A protein surface made of short loops and helices poses a mixed chemical problem: its exposed nonpolar side chains are there to be covered, but polar backbone groups and charged side chains lie among them, and burying those without a partner costs energy. The site here is such a surface, on an Sm domain-containing protein from the TACK group, and the binder is a 70-residue minibinder with two helices. All structures and binding outcomes are computed predictions, not measurements.

Target sequence: MAALISRRFAEESVQFLGKKVSIETSDNKTYSGILTGFNERFDLILDNVDSQQIQKLMVNGHFVKEVKLLERPFDLKALSERLSRVFPGLVKIREDVGAIIVMDKIKVTESGIEEGSGLAATRVKAIYDEFLRESKN

Starting binder: SEEAARRIKATFDAMEEVHERLYRRASRARRAWLEEGSERGRREYFRLERQMAPLYAPWLRVLDAYVRSQ

Folding the sequences together gives this model.
């Protein structure tokens, strides 16, 4: 139970990375920027904070009351389902690191095709591109 | 059957080799065109794309057969 809950939290937490967030600190101030990283204590690193007046902000996790995601999260599960229609039985989702593995050699993330080449990778790329176009609408 | 699966794999491997060869050449030509301004690179890229375009439909059918055989 605890291990499953911890894995689920980690899987959900990666959805915030690289996205615009708003944080509220214990002194009731807010900061908005791109969340580029966090550690196990939830110390946070934001870029381009408050209309780029602050280039980079590090905040101690104990000082953070909440983090709001201001962008729509990338639906990795939906993409994996599309890929599974073309590659049945050959698609593995790694939600904890934000990736999909196709045919044990093609790695897909929100950023695109990170690993893999060949005809299968070309088809995966086409599916990914179509998925992105549909998700913008 | 296992013999049919071996034939499908052999066909897939042969097509993948051709695809990889043409794709690598096209990628090099595209880089020469877009990053270095090479007009020869531009012409080669479009020549290779025209060569590859009619091959994708049969290539994808071979891929689908291979995927189903796994």
């Amino acid at each position: 139970m605890a291990a499953l809950i911890s894995r689920r939290f980690a899987e959900e937490s990666v959805q915030f990375l690289g996205k615009k967030v708003s944080i509220e600190t214990s002194d009731n101030k807010t900061y908005s920027g791109i969340l580029t990283g966090f550690n196990e204590r939830f110390d946070l690193i934001l870029d381009n904070v408050d209309s780029q007046q602050i280039q980079k902000l590090m905040v101690n996790g104990h000082f953070v009351k909440e983090v709001k995601l201001l962008e729509r999260p990338f639906d990795l599960k939906a993409l994996s389902e599309r890929l599974s229609r073309v590659f049945p039985g050959l698609v593995k989702i790694r939600e904890d690191v934000g990736a999909i593995i196709v045919m044990d050699k093609i790695k897909v993330t929100e950023s695109g095709i990170e690993e893999g080449s060949g005809l299968a990778a070309t088809r995966v790329k086409a599916i990914y591109d179509e998925f992105l176009r549909e998700s913008k609408n | 059957s296992e013999e049919a699966a071996r034939r499908i794999k052999a066909t897939f491997d042969a097509m993948e080799e051709v695809h990889e060869r043409l794709y690598r050449r096209a990628s090099r030509a595209r880089r020469a065109w877009l990053e270095e301004g090479s007009e020869r690179g531009r012409r080669e890229y479009f020549r290779l794309e025209r060569q590859m375009a009619p091959l994708y439909a049969p290539w994808l059918r071979v891929l689908d057969a291979y995927v189903r055989s796994q």

Mutations are always in the binder, and every residue numbered above 70 belongs to the target. Each trial modifies the running best, initially the starting binder.

Trial 1 makes E16→L and E20→S in helix 1. E16 rests against target G118 and L119 and hydrogen-bonds to the L119 backbone, while E20 bonds to the G118 backbone. With both mutations, the binder is predicted to hold the target less firmly. No reliable pose emerges, but lost hydrogen bonds are a plausible cause: leucine's side chain cannot form them, and serine has little reach.

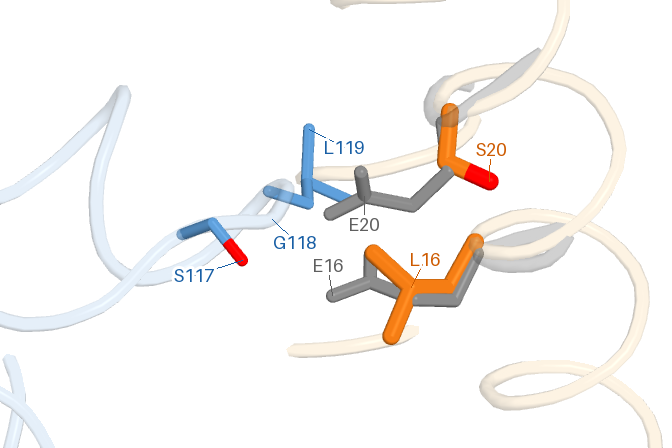
E16→L and E20→S overlaid on the earlier pose near target S117, G118 and L119, with old side chains gray, new ones orange and target residues blue. In every panel, a dashed line is a polar contact in that particular model; only those that persist from model to model count as bonds in the text.

Trial 2 makes V67→M in helix 2, where valine touches target F87 and L90. The mutation is a predicted loss for binding. The variant cannot be placed with confidence; the longer methionine may crowd this nonpolar spot.

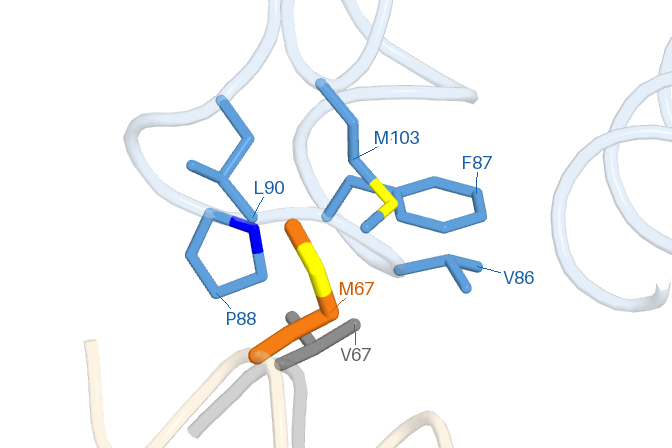
V67→M overlaid on the earlier pose near target F87, P88 and L90.

Trial 3 makes V67→T, at the same contact with F87 and L90. The mutant is expected to bind less avidly than the running best. Its pose is uncertain, but threonine is about valine's size, which suggests that a hydroxyl is unwelcome here.

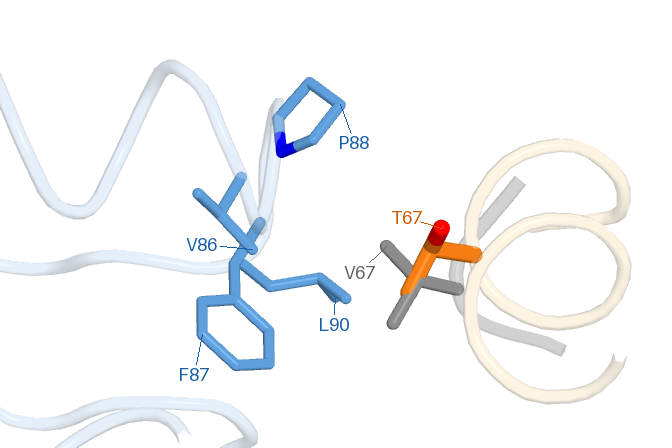
V67→T overlaid on the earlier pose near target V86, F87 and L90.

Trial 4 pairs E20→D with L63→V. E20 bonds to the G118 backbone, and L63 in helix 2 lies against target L119, A120 and R123. The variant's modelled grip is looser than before. Its contacts are unresolved, though both side chains are shorter and may no longer reach their partners.

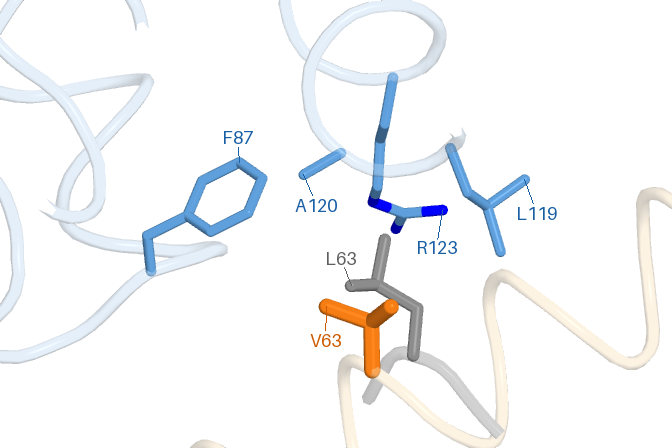
L63→V overlaid on the earlier pose near target L119, A120 and R123.

Trial 5 alters those same contacts with E20→D and L63→F. With this pair, the binder is predicted to hold the target less firmly. There is no dependable structure to show whether the shorter acid, the bulkier ring or both are responsible.

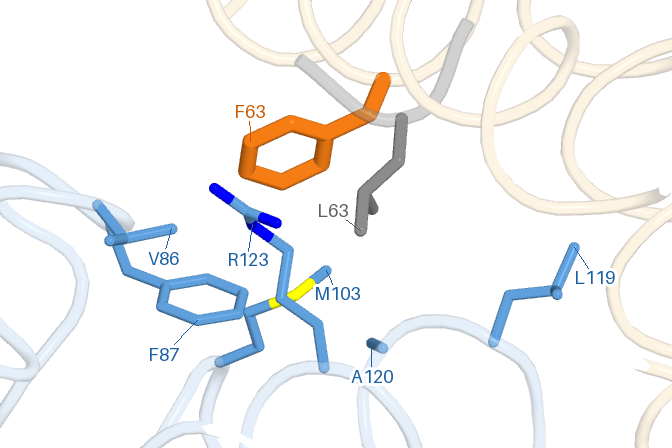
L63→F beside target F87, L119, A120 and R123.

Trial 6 combines L63→F with D64→L. L63 meets L119, A120 and R123, whereas D64 only grazes R123. The combination is a computed loss for binding. No clear pose results; the ring may fit poorly, or removing an acid near arginine may cost some attraction.

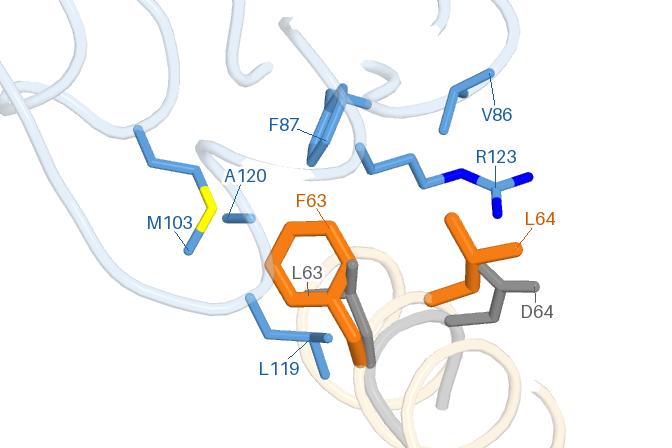
L63→F and D64→L overlaid on the earlier pose near target F87, L119 and R123.

Trial 7 makes W59→F and V67→A in helix 2. W59 sits against target L119, and V67 against F87 and L90. The mutant is expected to bind more avidly than the running best, and both mutations are carried forward. The binder shifts on the target, with F59 touching L119 and A120, and A67 meeting P88. In helix 1, K9 and F12 gain contact with target M103, and D13 forms a salt bridge with K105. Meanwhile L60 leaves L119, and L63 leaves both L119 and A120. Smaller side chains may let the helices settle more favorably, but neither mutation can be credited alone.

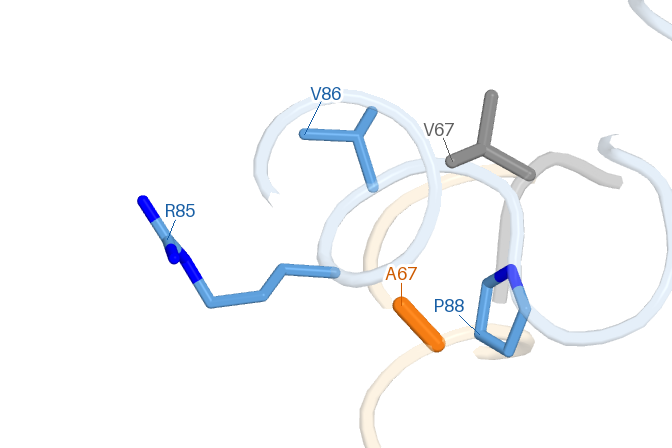
V67→A near target R85, V86 and P88, with the old binder overlaid on the new pose.

Trial 8 makes E16→I and F59→V. E16 now bonds to the backbone of both L119 and A120 while touching G118 and L119, and F59 covers L119 and A120. The variant's predicted grip is far looser than before. It has no trustworthy pose, possibly because it gives up hydrogen bonds and a broad ring on the same stretch of target.

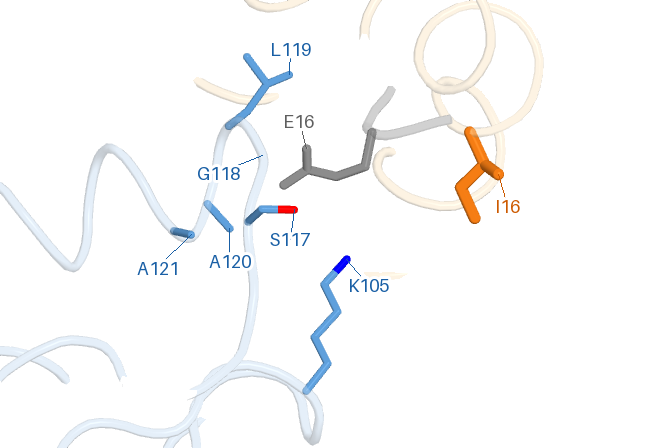
E16→I overlaid on the earlier pose near target G118, L119 and A120.

Trial 9 makes Y66→W in helix 2. The tyrosine hydrogen-bonds to the target P88 backbone and leans on P88 and L90. With tryptophan, the binder is predicted to hold the target more firmly, and this becomes the running best. W66 keeps the bond and the P88 contact but loses L90. The contacts alone do not explain the gain, though the larger indole may cover proline better while still donating a hydrogen bond.

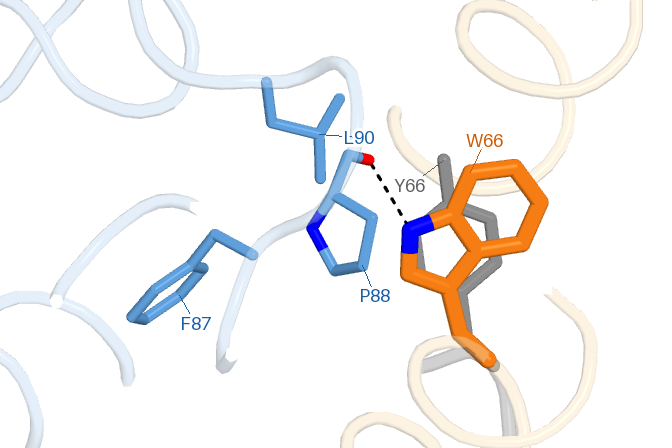
Y66→W beside target F87, P88 and L90.

Trial 10 makes A5→L in helix 1, where alanine just brushes target G89 and L90. The mutation is a large predicted loss for binding. The pose is undetermined; there may be too little room for leucine beside this loop.

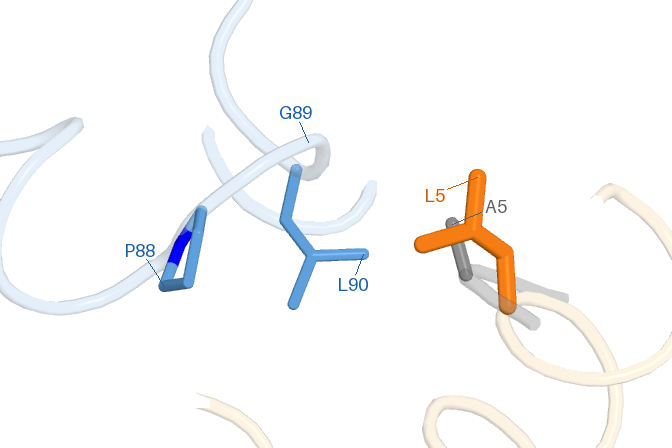
A5→L beside target P88, G89 and L90.

Trial 11 makes F59→I and L60→Y. F59 contacts L119 and A120, and its neighbor L60 lies along target R123. The mutant is expected to bind far less avidly than the running best. Without a credible pose, loss of the ring at 59 cannot be separated from added bulk at 60.

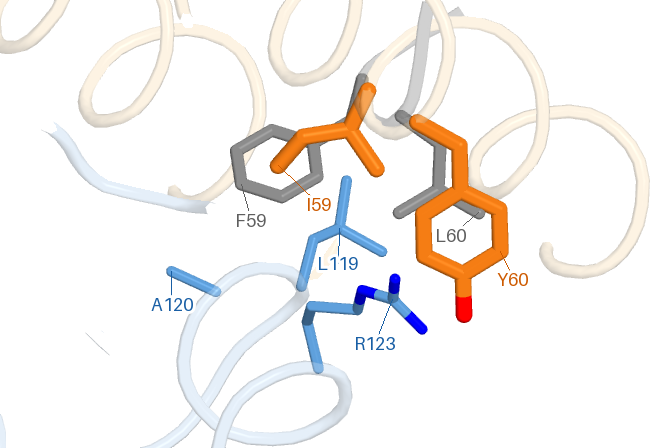
F59→I and L60→Y beside target L119, A120 and R123.

Trial 12 makes F59→L and A67→Y, changing the ring on L119 and A120 and the methyl group on P88. The variant's computed grip is much looser than before. No settled arrangement is found. Tyrosine may be too large for position 67, and leucine may replace the ring poorly.

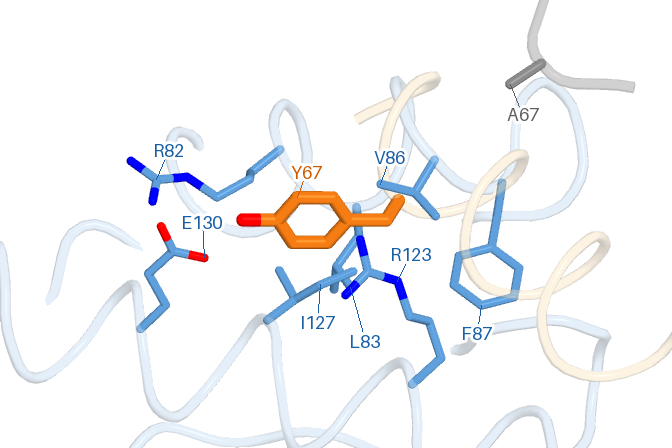
A67→Y overlaid on the earlier pose near target V86, F87 and R123.

Trial 13 makes F12→L and Q70→F. F12 touches target L90 and M103, and Q70, at the binder's C-terminus, touches P88. With these mutations, the binder is predicted to hold the target more firmly, and both are kept. L12 has no steady target contact, while F70 spans P88 and G89. K9 and W66 pick up L90, although K9 loses target D104 and the D13 salt bridge to K105 disappears. Better nonpolar coverage of the loop may outweigh those losses, but the trial does not separate the two mutations.

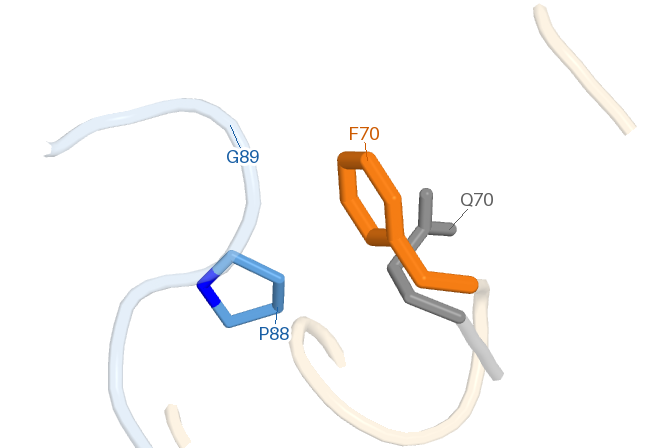
Q70→F beside target P88 and G89.

Trial 14 makes F59→M alone, at the contact with L119 and A120. This is a large computed loss for binding. The new contacts cannot be assigned. Methionine, like the valine, isoleucine and leucine tried in pairs, is nonpolar but has no ring, so the site probably prefers a flat, rigid side chain.

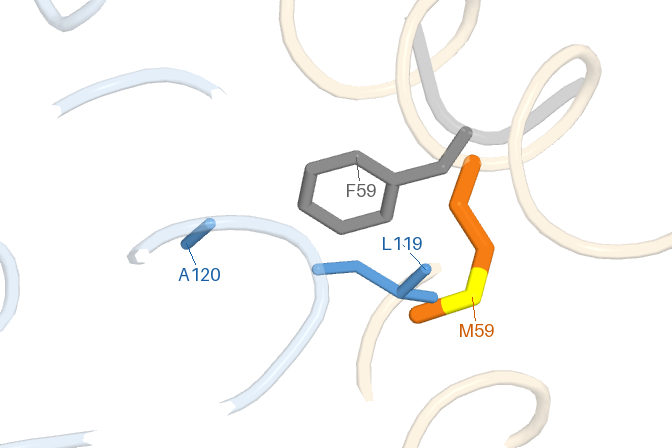
F59→M overlaid on the earlier pose near target L119 and A120.

Trial 15 makes E16→L and Y56→E. E16 bonds to the L119 and A120 backbone, and Y56 in helix 2 lies across target L119, T122 and R123. The mutant is expected to bind far less avidly than the running best. L16 touches M103, L119 and A120 without hydrogen bonds, E56 only skims L119 and T122, and binder L55 loses L119. The new nonpolar contacts apparently cannot make up for the missing bonds and aromatic cover.

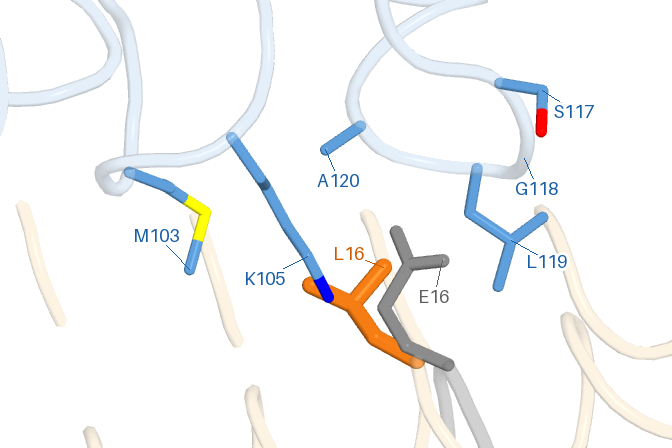
E16→L beside target M103, G118, L119 and A120.

Trial 16 makes L55→M in helix 2, where leucine touches L119. The variant's modelled grip is hardly tighter or looser than before, so L55 stays. M55 scarcely reaches L119, suggesting that this contact contributes little.

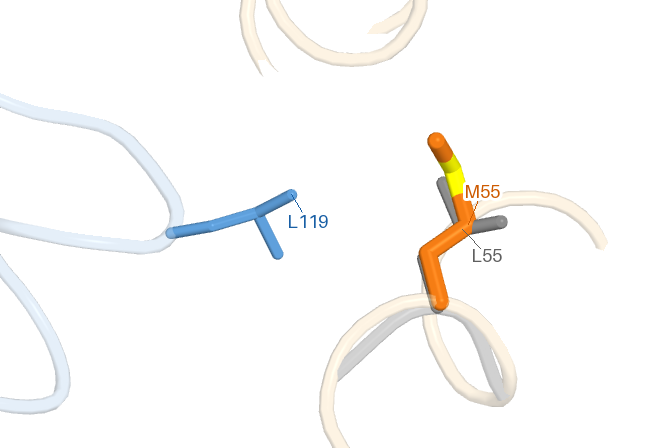
L55→M beside target L119.

Trial 17 makes K9→Y, where lysine lies against L90 and M103. With tyrosine, the binder is predicted to hold the target about as firmly, and K9 is retained. Y9 touches the same residues, so a ring and the carbon chain of lysine seem to serve equally well.

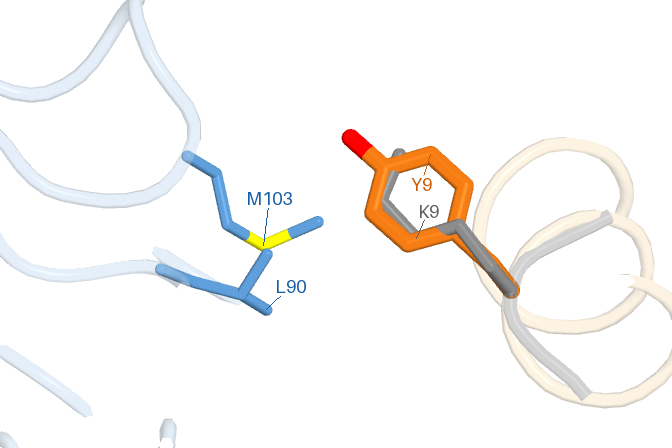
K9→Y beside target L90 and M103.

Trial 18 makes E16→R and F70→Q. E16 supplies the bonds to the L119 and A120 backbone, and F70 covers P88 and G89. The pair is a large predicted loss for binding. R16 loses those bonds and presses against target K105, bringing two positive charges together. Q70 touches only P88, and binder Y23 gains contact with target S117. Repulsion, missing bonds and reduced loop coverage may all contribute.

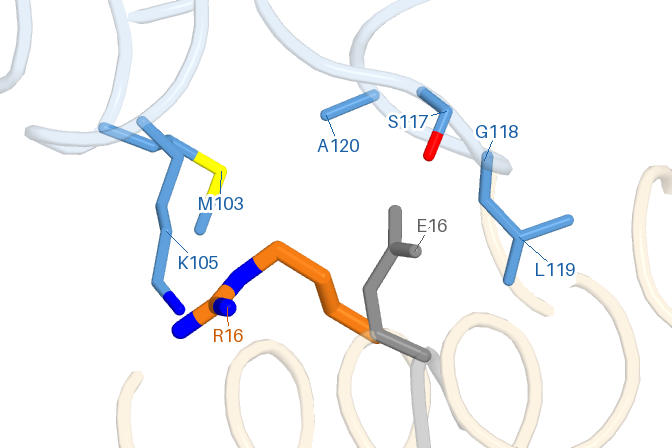
E16→R beside target K105, G118, L119 and A120.

The best design overall comes from trial 13. It carries F12→L, W59→F, Y66→W, V67→A and Q70→F, has a confidently modelled interface, and is predicted to bind far better than the starting binder.

Final binder: SEEAARRIKATLDAMEEVHERLYRRASRARRAWLEEGSERGRREYFRLERQMAPLYAPFLRVLDAWARSF

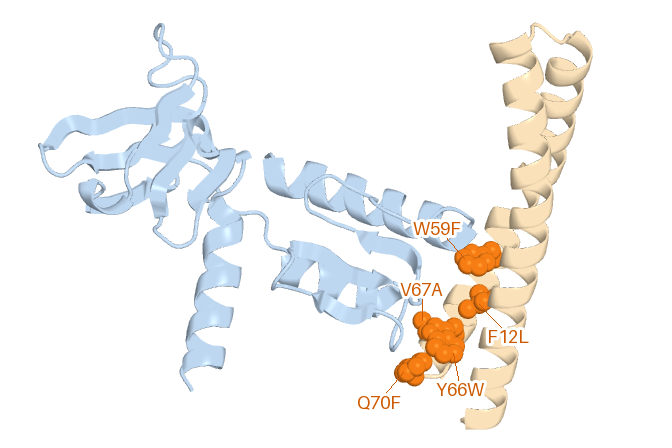
The final complex, with the target pale blue, the binder pale orange and side chains that differ from the start as orange spheres.

The predictions favor a binder that covers two target patches and hydrogen-bonds to the backbone at each. Around target L119, they favor phenylalanine at 59, flanked by H19, Y56 and L60, and glutamate at 16 to bond with L119 and A120, although E16 is only ever changed alongside another residue. Around target P88, they favor tryptophan at 66 as both ring and hydrogen-bond donor, with L63 against V86 and F87. Paired mutations also support a small nonpolar residue at 67 and an aromatic one at 70. Positions 9 and 55 tolerate the alternatives tried. The predictions argue against a non-aromatic residue at 59 and extra bulk at 5 or 67 and, less directly, against a nonpolar or positive residue at 16 or an acid at 56.